Scientist: The target is phage tail assembly chaperone protein, E, or 41 or 14, possibly one domain of it: MLSRESILAADDLPREEVSIPEWNGTVFVQTMTGTERDRLEAAYNKEPGKDFRARMAVATVCDETGKRLFSEKDILPLGTKSAAALDRILEVAMRLSAFTKKDVDALEGNSNASPSEDSASSSH

The starting nanobody, numbered sequentially like the target, is: QLQLVESGGGLVQAGGSMRLSCAASGTINGYTMGWHRQAPGKQRELVAKILVRSTDYDDSVKGRFTISRDNTKNTVYLQMNSLKVEDTAVYYCAAIWFKNRKKVYWGQGTQVTVSS

The predicted pose of the binder on its target:
Amino acid sequence: MLSRESILAADDLPREEVSIPEWNGTVFVQTMTGTERDRLEAAYNKEPGKDFRARMAVATVCDETGKRLFSEKDILPLGTKSAAALDRILEVAMRLSAFTKKDVDALEGNSNASPSEDSASSSH
Amino acid sequence: QLQLVESGGGLVQAGGSMRLSCAASGTINGYTMGWHRQAPGKQRELVAKILVRSTDYDDSVKGRFTISRDNTKNTVYLQMNSLKVEDTAVYYCAAIWFKNRKKVYWGQGTQVTVSS
Repeated sequence: MLSRESILAADDLPREEVSIPEWNGTVFVQTMTGTERDRLEAAYNKEPGKDFRARMAVATVCDETGKRLFSEKDILPLGTKSAAALDRILEVAMRLSAFTKKDVDALEGNSNASPSEDSASSSH
Repeated sequence: QLQLVESGGGLVQAGGSMRLSCAASGTINGYTMGWHRQAPGKQRELVAKILVRSTDYDDSVKGRFTISRDNTKNTVYLQMNSLKVEDTAVYYCAAIWFKNRKKVYWGQGTQVTVSS
């Protein structure tokens, strides 16, 4: 059984190192905390798509220890940077937030999408 | 509430080419985009998907079909080459917001018919 202490102590935010050739270096991209995700969603709902690359970078880009490199004040400066560089960050951020391939396939299809061969062998 | 409208379907001879378009009613930034198809009597199946830049294809269409997106036009394309009779289906555009894993936005579909 999980406890309050074990839940709060868990290292539950995976991260991935990302090479950014346009900047001659690497950053880490980490999954969002609940607070970061709520903030991103609120901004998106208010102005869909606006500054999305930069906002995702603020929410996810970190150092090797998981400490965020950017804050809200950096959205506009980041918006002046290479779209290709920001897209590399965005690709990883969206992938880390996505379902597994099987989960995505099941949701993208009808309820009859086959996560296993058992459903493919029934009826018809 | 994102709305998707497919176009470009029709009748084509086997070996031919066709390009489908999917126009979105708003920004597709933050969406994974895809194409599905449903042949008569069959289940809807994924054909291709595109995240930001990376793509993934069903084995049956690899090398023949290409998915692309133009975020400035909020449009997704499916270029279909070397078409076969078995590619005959209704083709649907799909969009999934990365946060809302339970919500898939679907287009109405466009018929592609490949004749021998």

Colleague: All structures and outcomes here are computed predictions, not measurements.

Scientist: What does p.Phe98Asn do in the binder's CDR3 loop?

Colleague: Predicted binding is reduced. Phenylalanine sits among target Met32, Leu40, Phe52, Met56, Met94 and Ser97, whereas asparagine reaches only target Ala98 and Phe99. A small polar amide probably suits this largely hydrophobic patch poorly. The starting design remains the parent sequence, on which the next candidate is built.

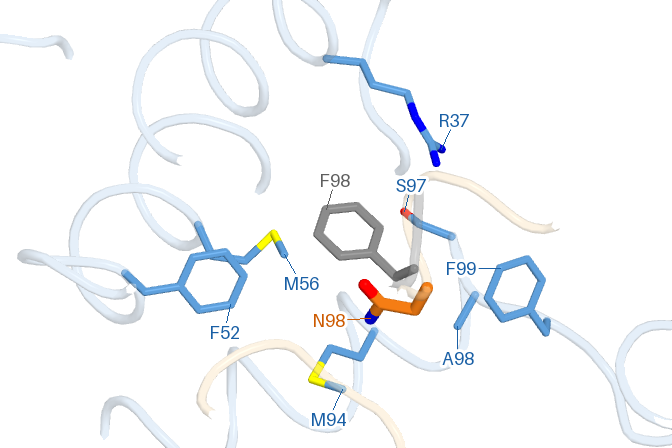
Binder p.Phe98Asn, with the old side chain gray, the new one orange and target residues including Phe52, Met56 and Met94 blue. Here and below, any dashes link polar atoms that lie close in one sampled model; the text goes by what most predictions agree on, which may be fewer bonds.

Scientist: And p.Arg101Pro, in the same loop?

Colleague: This candidate is more likely to bind, by the model, and becomes the parent sequence. Arginine only grazes target Phe99 and Leu107, while proline rests against that phenylalanine. The binder also shifts, bringing its Tyr31 against target Tyr44 and letting its Trp97 hydrogen-bond to target Glu41. Proline may help by restricting the loop's shape.

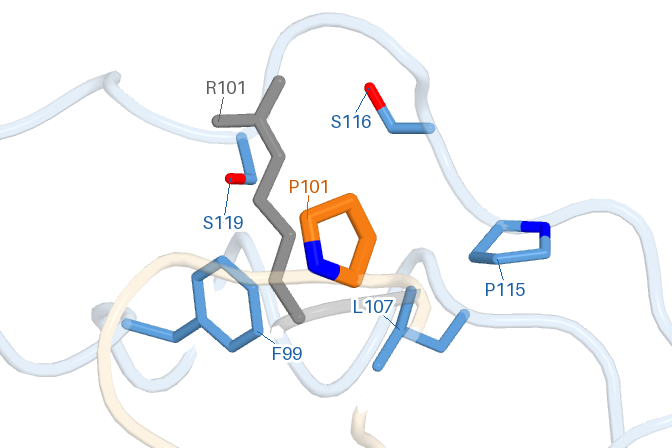
Binder p.Arg101Pro with target Phe99 and Leu107.

Scientist: How does p.Lys99Glu in CDR3 fare?

Colleague: Predicted binding is essentially unchanged, so lysine stays. It lies along target Ser97, Ala98 and Phe99, with a backbone hydrogen bond to Ser97. Glutamate, in a shifted arrangement, forms a salt bridge with target Arg37 but also approaches target Glu41. Attraction and repulsion may roughly cancel.

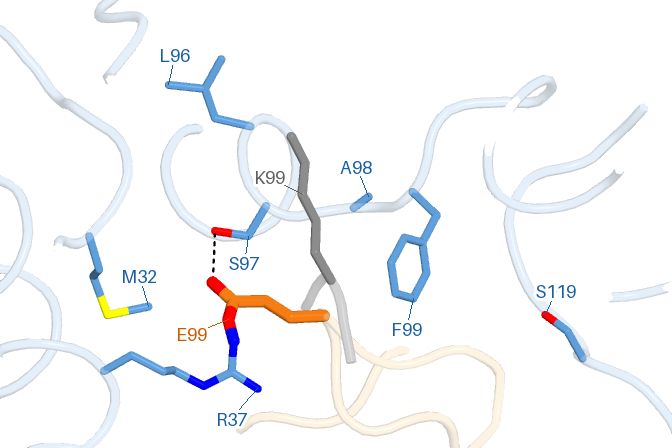
Binder p.Lys99Glu with target Arg37, Ser97, Ala98 and Phe99.

Scientist: What about p.Arg53Asp in CDR2?

Colleague: The modelled interaction gets much weaker. Binder Arg53 makes a backbone hydrogen bond to target Glu91. Aspartate loses it and places a negative charge near target Asp87, so this acidic stretch of helix probably repels it.

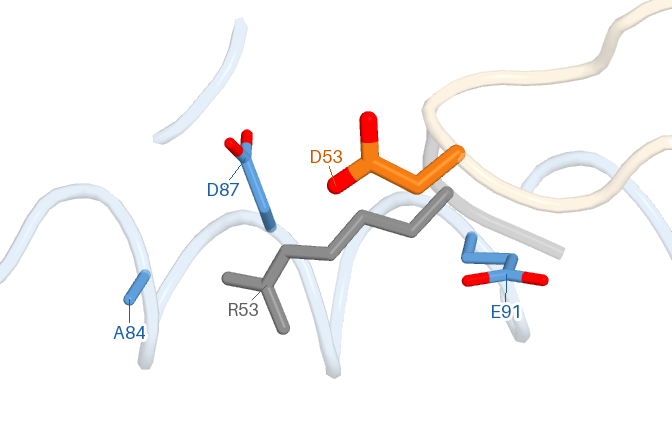
Binder p.Arg53Asp with target Ala84, Asp87 and Glu91.

Scientist: And p.Val52Tyr, next door?

Colleague: It is predicted to be very harmful. Valine fits against target Asp87, Leu90 and Glu91, its backbone hydrogen-bonding to Glu91. The tyrosine candidate cannot be placed reliably on the target, so its contacts are unknown, though the ring may be too bulky.

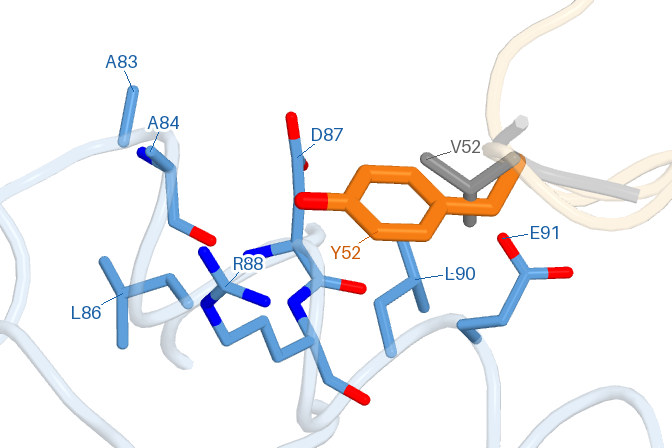
Binder p.Val52Tyr, overlaid on the parent's pose, with target Asp87, Leu90 and Glu91.

Scientist: What happens with p.Asp58Gly, further along CDR2?

Colleague: It is predicted to be harmless, but brings no gain and is not kept. Aspartate's salt bridge to target Lys101 disappears, glycine finds no lasting partner, and the binder moves. That charge pair appears dispensable.

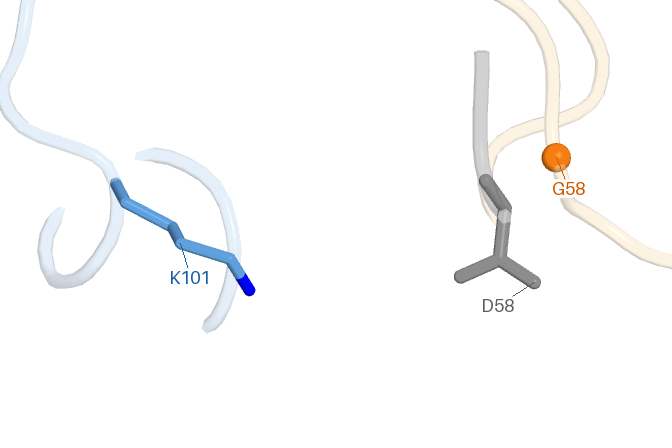
Binder p.Asp58Gly with target Lys101.

Scientist: How about p.Ser54Arg in that loop?

Colleague: This candidate is expected to be a weaker binder. Serine hydrogen-bonds to target Glu91 through both backbone and side chain. Arginine keeps the backbone bond but forms no salt bridge, despite its opposite charge. As the binder shifts, its Trp97 also loses target Glu41. The short hydroxyl seems a better geometric match.

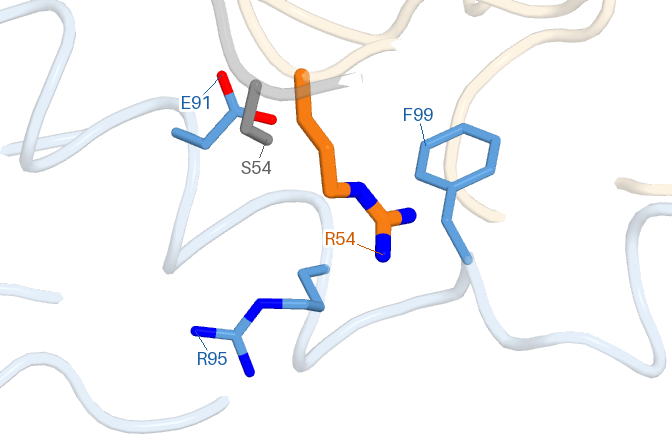
Binder p.Ser54Arg with target Glu91, Arg95 and Phe99.

Scientist: Back in CDR3, what does p.Phe98Ile do?

Colleague: The modelled interaction stays about as strong, and phenylalanine remains. In the parent sequence, the ring touches target Arg37, Leu40, Met56, Met94 and Ser97. Isoleucine retains Met56 and adds a backbone hydrogen bond to Arg37. Set beside the asparagine result, this suggests that hydrophobic character matters more here than aromaticity.

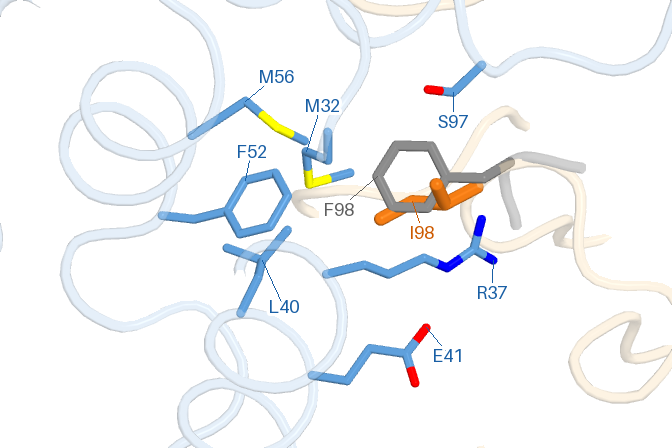
Binder p.Phe98Ile with target Arg37, Leu40, Met56 and Ser97.

Scientist: And p.Thr32Leu in CDR1?

Colleague: Predicted binding is improved, and leucine joins Pro101 in the parent sequence. Threonine scarcely reaches target Met94 and Ala98, whereas leucine nestles against target Phe99 and Leu107, plausibly burying more hydrophobic surface. The binder also resettles, with its Asn29 and His36 hydrogen-bonding to the backbones of target Gly49 and Leu107, respectively.

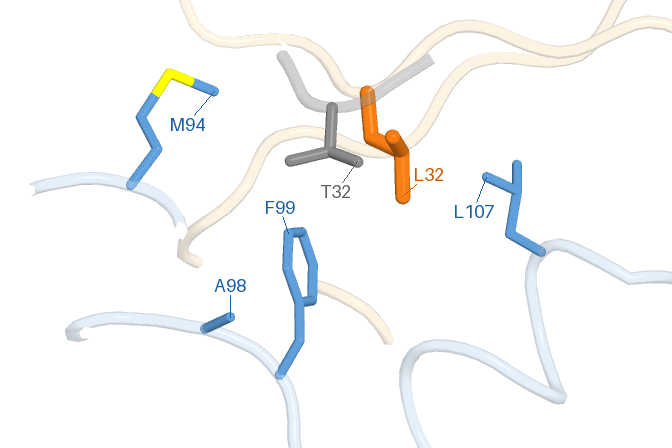
Binder p.Thr32Leu with target Met94, Ala98, Phe99 and Leu107.

Scientist: What comes of p.Val52Leu in CDR2?

Colleague: The candidate is far less likely to bind, by the model. Leucine still touches target Leu90 and Glu91 but loses Asp87, and the backbone hydrogen bonds from binder positions 52 and 53 to Glu91 vanish. Even a slightly longer side chain may push the loop out of alignment with the helix.

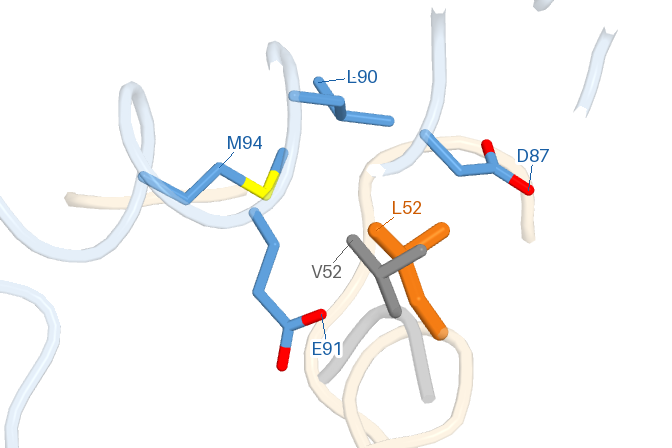
Binder p.Val52Leu with target Asp87, Leu90, Glu91 and Met94.

Scientist: How does p.Trp97Phe in CDR3 compare?

Colleague: Predicted binding is about the same, and tryptophan is retained. Either ring leans on target Tyr44, so the smaller aromatic appears sufficient for that contact.

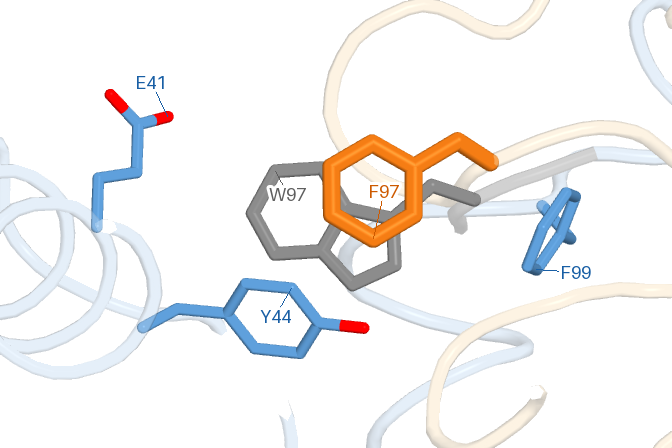
Binder p.Trp97Phe with target Glu41, Tyr44 and Phe99.

Scientist: What about p.Lys49Asp in CDR2?

Colleague: The modelled interaction gets weaker. Lysine lies against target Leu107 and forms a salt bridge with target Glu108, while aspartate merely brushes target Lys101. The binder shifts, and its Leu32 and His36 also lose Leu107. The long, positive side chain probably helps hold this target helix alongside the binder.

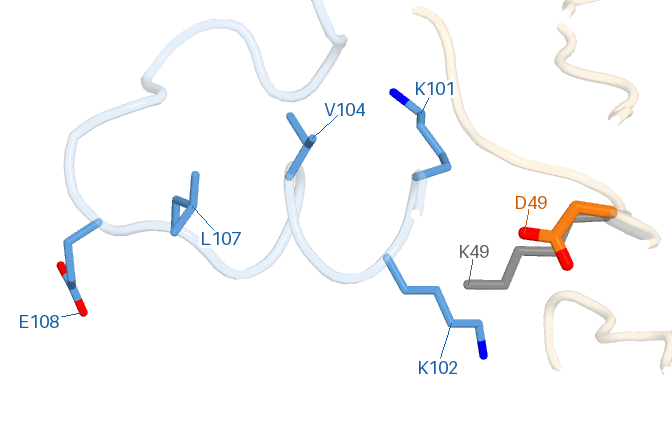
Binder p.Lys49Asp with target Lys101, Leu107 and Glu108.

Scientist: And p.Val52Met, also in CDR2?

Colleague: Predicted binding is sharply reduced. Methionine touches target Asp87, Leu90 and Glu91 just as valine does, yet binder positions 52 and 53 again lose their backbone hydrogen bonds to Glu91. Together with tyrosine and leucine, it suggests that compact valine lets the backbone approach in a way larger residues do not.

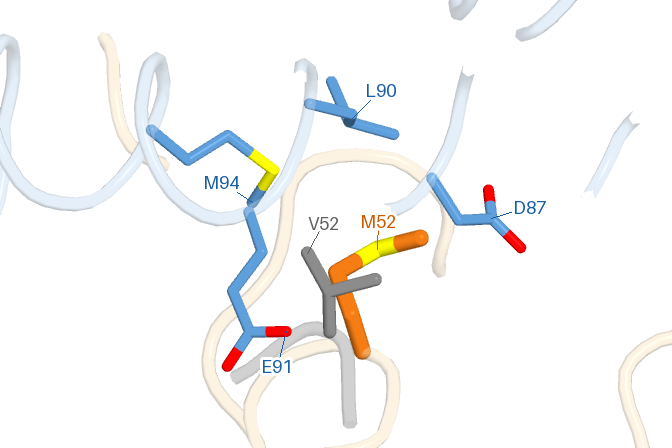
Binder p.Val52Met with target Asp87, Leu90, Glu91 and Met94.

Scientist: What does p.Phe98Arg do in CDR3?

Colleague: This candidate is expected to be a much weaker binder. Phenylalanine is now surrounded by target Met32, Phe52, Met56, Met94, Ser97 and Phe99. With arginine, no dependable arrangement of the complex emerges. Burying a charge in such nonpolar surroundings is probably costly, which fits the tolerance for isoleucine but not asparagine.

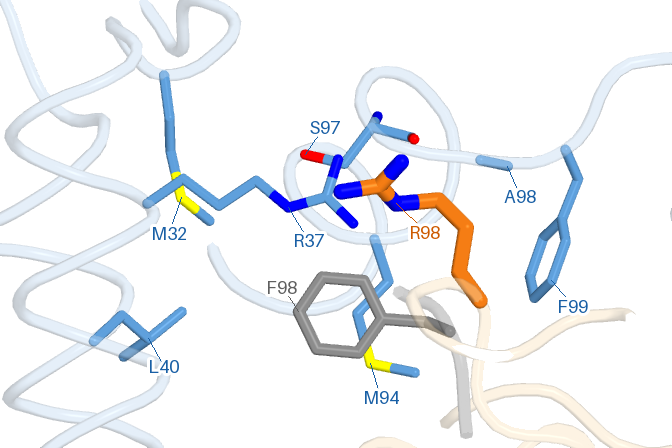
Binder p.Phe98Arg, overlaid on the parent's pose, with target Met32, Met94, Ser97 and Phe99.

Scientist: How about the neighbouring substitution, p.Lys99Phe?

Colleague: The modelled interaction gets much stronger, and this becomes the parent sequence. Lysine touches target Met32 and Arg37, making a backbone hydrogen bond to the arginine but bringing like charges together. Phenylalanine instead fits among target Arg37, Leu40, Glu41, Tyr44 and Phe52. Since glutamate brings no gain in an earlier parent, broad packing seems a likelier explanation than relief of repulsion alone.

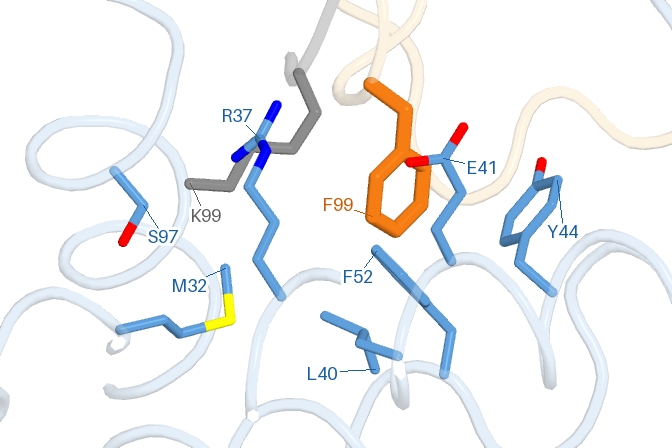
Binder p.Lys99Phe with target Arg37, Leu40, Glu41, Tyr44 and Phe52.

Scientist: And p.Phe99Val at that same position?

Colleague: It is predicted to be very harmful, so phenylalanine stays. Valine keeps target Arg37 and Glu41 and makes a backbone hydrogen bond to Arg37, but no longer reaches target Leu40, Tyr44 or Phe52. Hydrophobicity apparently falls short here without the ring's size and shape.

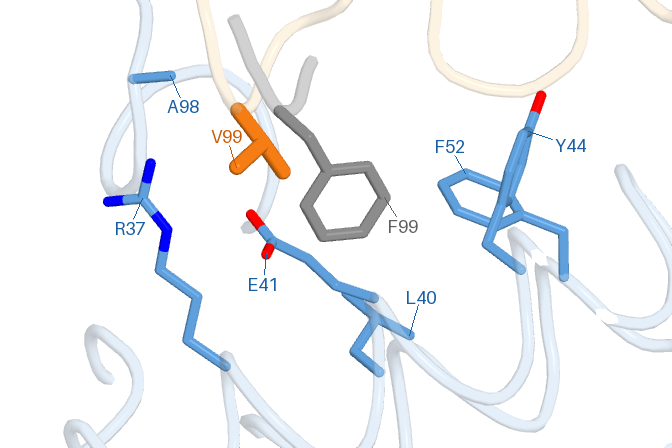
Binder p.Phe99Val with target Arg37, Leu40, Glu41, Tyr44 and Phe52.

Scientist: What happens with p.Tyr31Val in CDR1?

Colleague: The candidate is less likely to bind, by the model. Tyrosine makes only glancing contact with target Tyr44 and Met94, and valine only with Met94. Such faint contacts do not explain the decline.

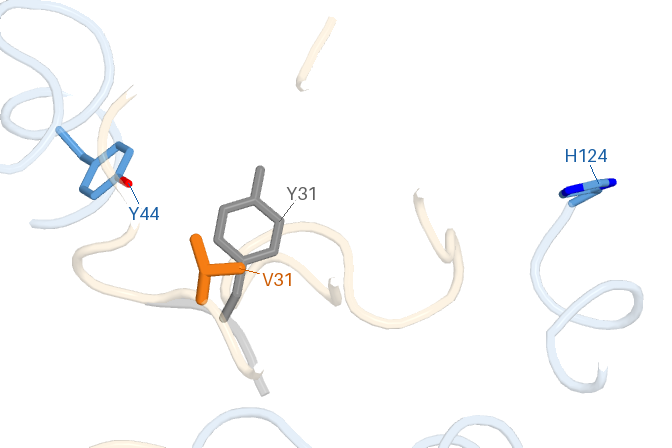
Binder p.Tyr31Val with target Tyr44 and His124.

Scientist: How does p.Lys102Glu in CDR3 fare?

Colleague: It is predicted to be harmless, though it is not carried forward. Lysine forms a salt bridge with target Asp103, while glutamate has no consistent contact. This charge pair seems to contribute little, perhaps because water competes for both partners.

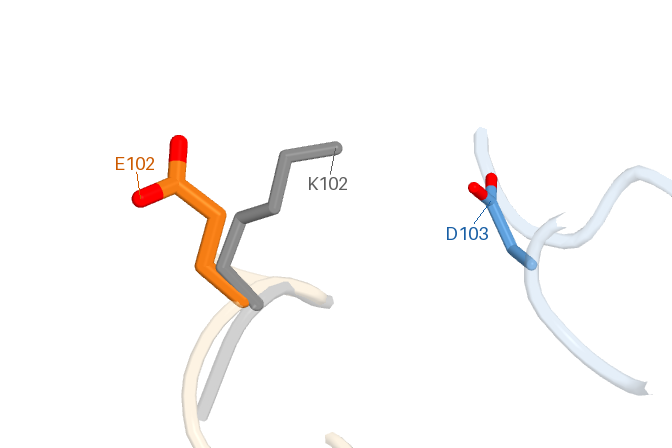
Binder p.Lys102Glu with target Asp103.

Scientist: And p.Lys103Asn beside it?

Colleague: Predicted binding is effectively unchanged, and the parent sequence stands. Lysine has no stable partner on the target. Asparagine touches target Ala120, and binder Gln43 meets target Ser111, but these contacts near the target's C-terminus appear to add little.

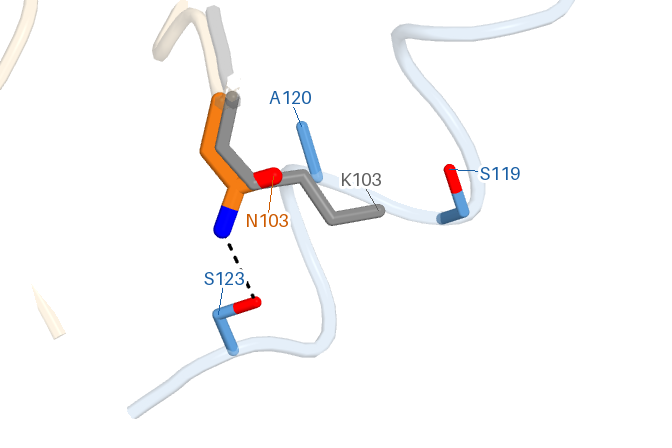
Binder p.Lys103Asn with target Ser119, Ala120 and Ser123.

Scientist: Which candidate ranks highest overall?

Colleague: The one carrying p.Thr32Leu, p.Lys99Phe and p.Arg101Pro. It is expected to be a much stronger binder than the starting design, and its interface is confidently predicted.

Its sequence is: QLQLVESGGGLVQAGGSMRLSCAASGTINGYLMGWHRQAPGKQRELVAKILVRSTDYDDSVKGRFTISRDNTKNTVYLQMNSLKVEDTAVYYCAAIWFFNPKKVYWGQGTQVTVSS

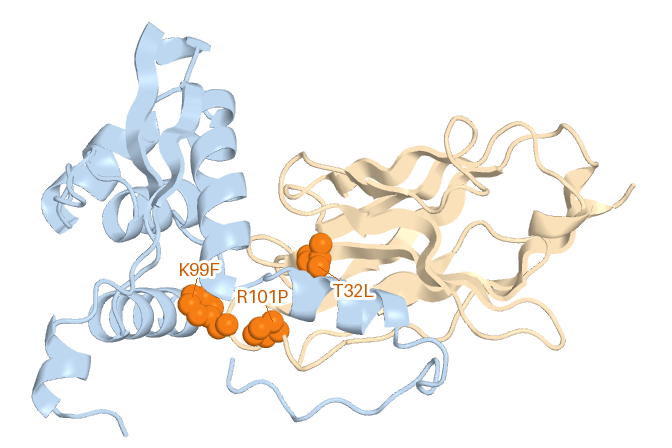
The whole final complex, with the target pale blue, the binder pale orange and the side chains that differ from the start as orange spheres.

Scientist: What does this target want from a binder?

Colleague: The predictions favor a hydrophobic centre in CDR3. Binder position 98 suits phenylalanine or isoleucine against the patch around target Met56, and position 99 does best with a large aromatic reaching target Leu40, Tyr44 and Phe52. Either tryptophan or phenylalanine serves at 97. Binder Leu32 and Pro101 add nonpolar contact with target Phe99.

In CDR2, they favor compact Val52, followed by Arg53 and Ser54, all hydrogen-bonding through their backbones to target Glu91, along with binder Lys49 facing target Glu108. The salt bridges from binder positions 58 and 102 look optional, while tyrosine is preferred over valine at 31 for unclear reasons.

On the binder, the predictions argue against larger side chains at 52, aspartate at 49 or 53, arginine at 54, polar or charged residues at 98, and giving up the ring at 99.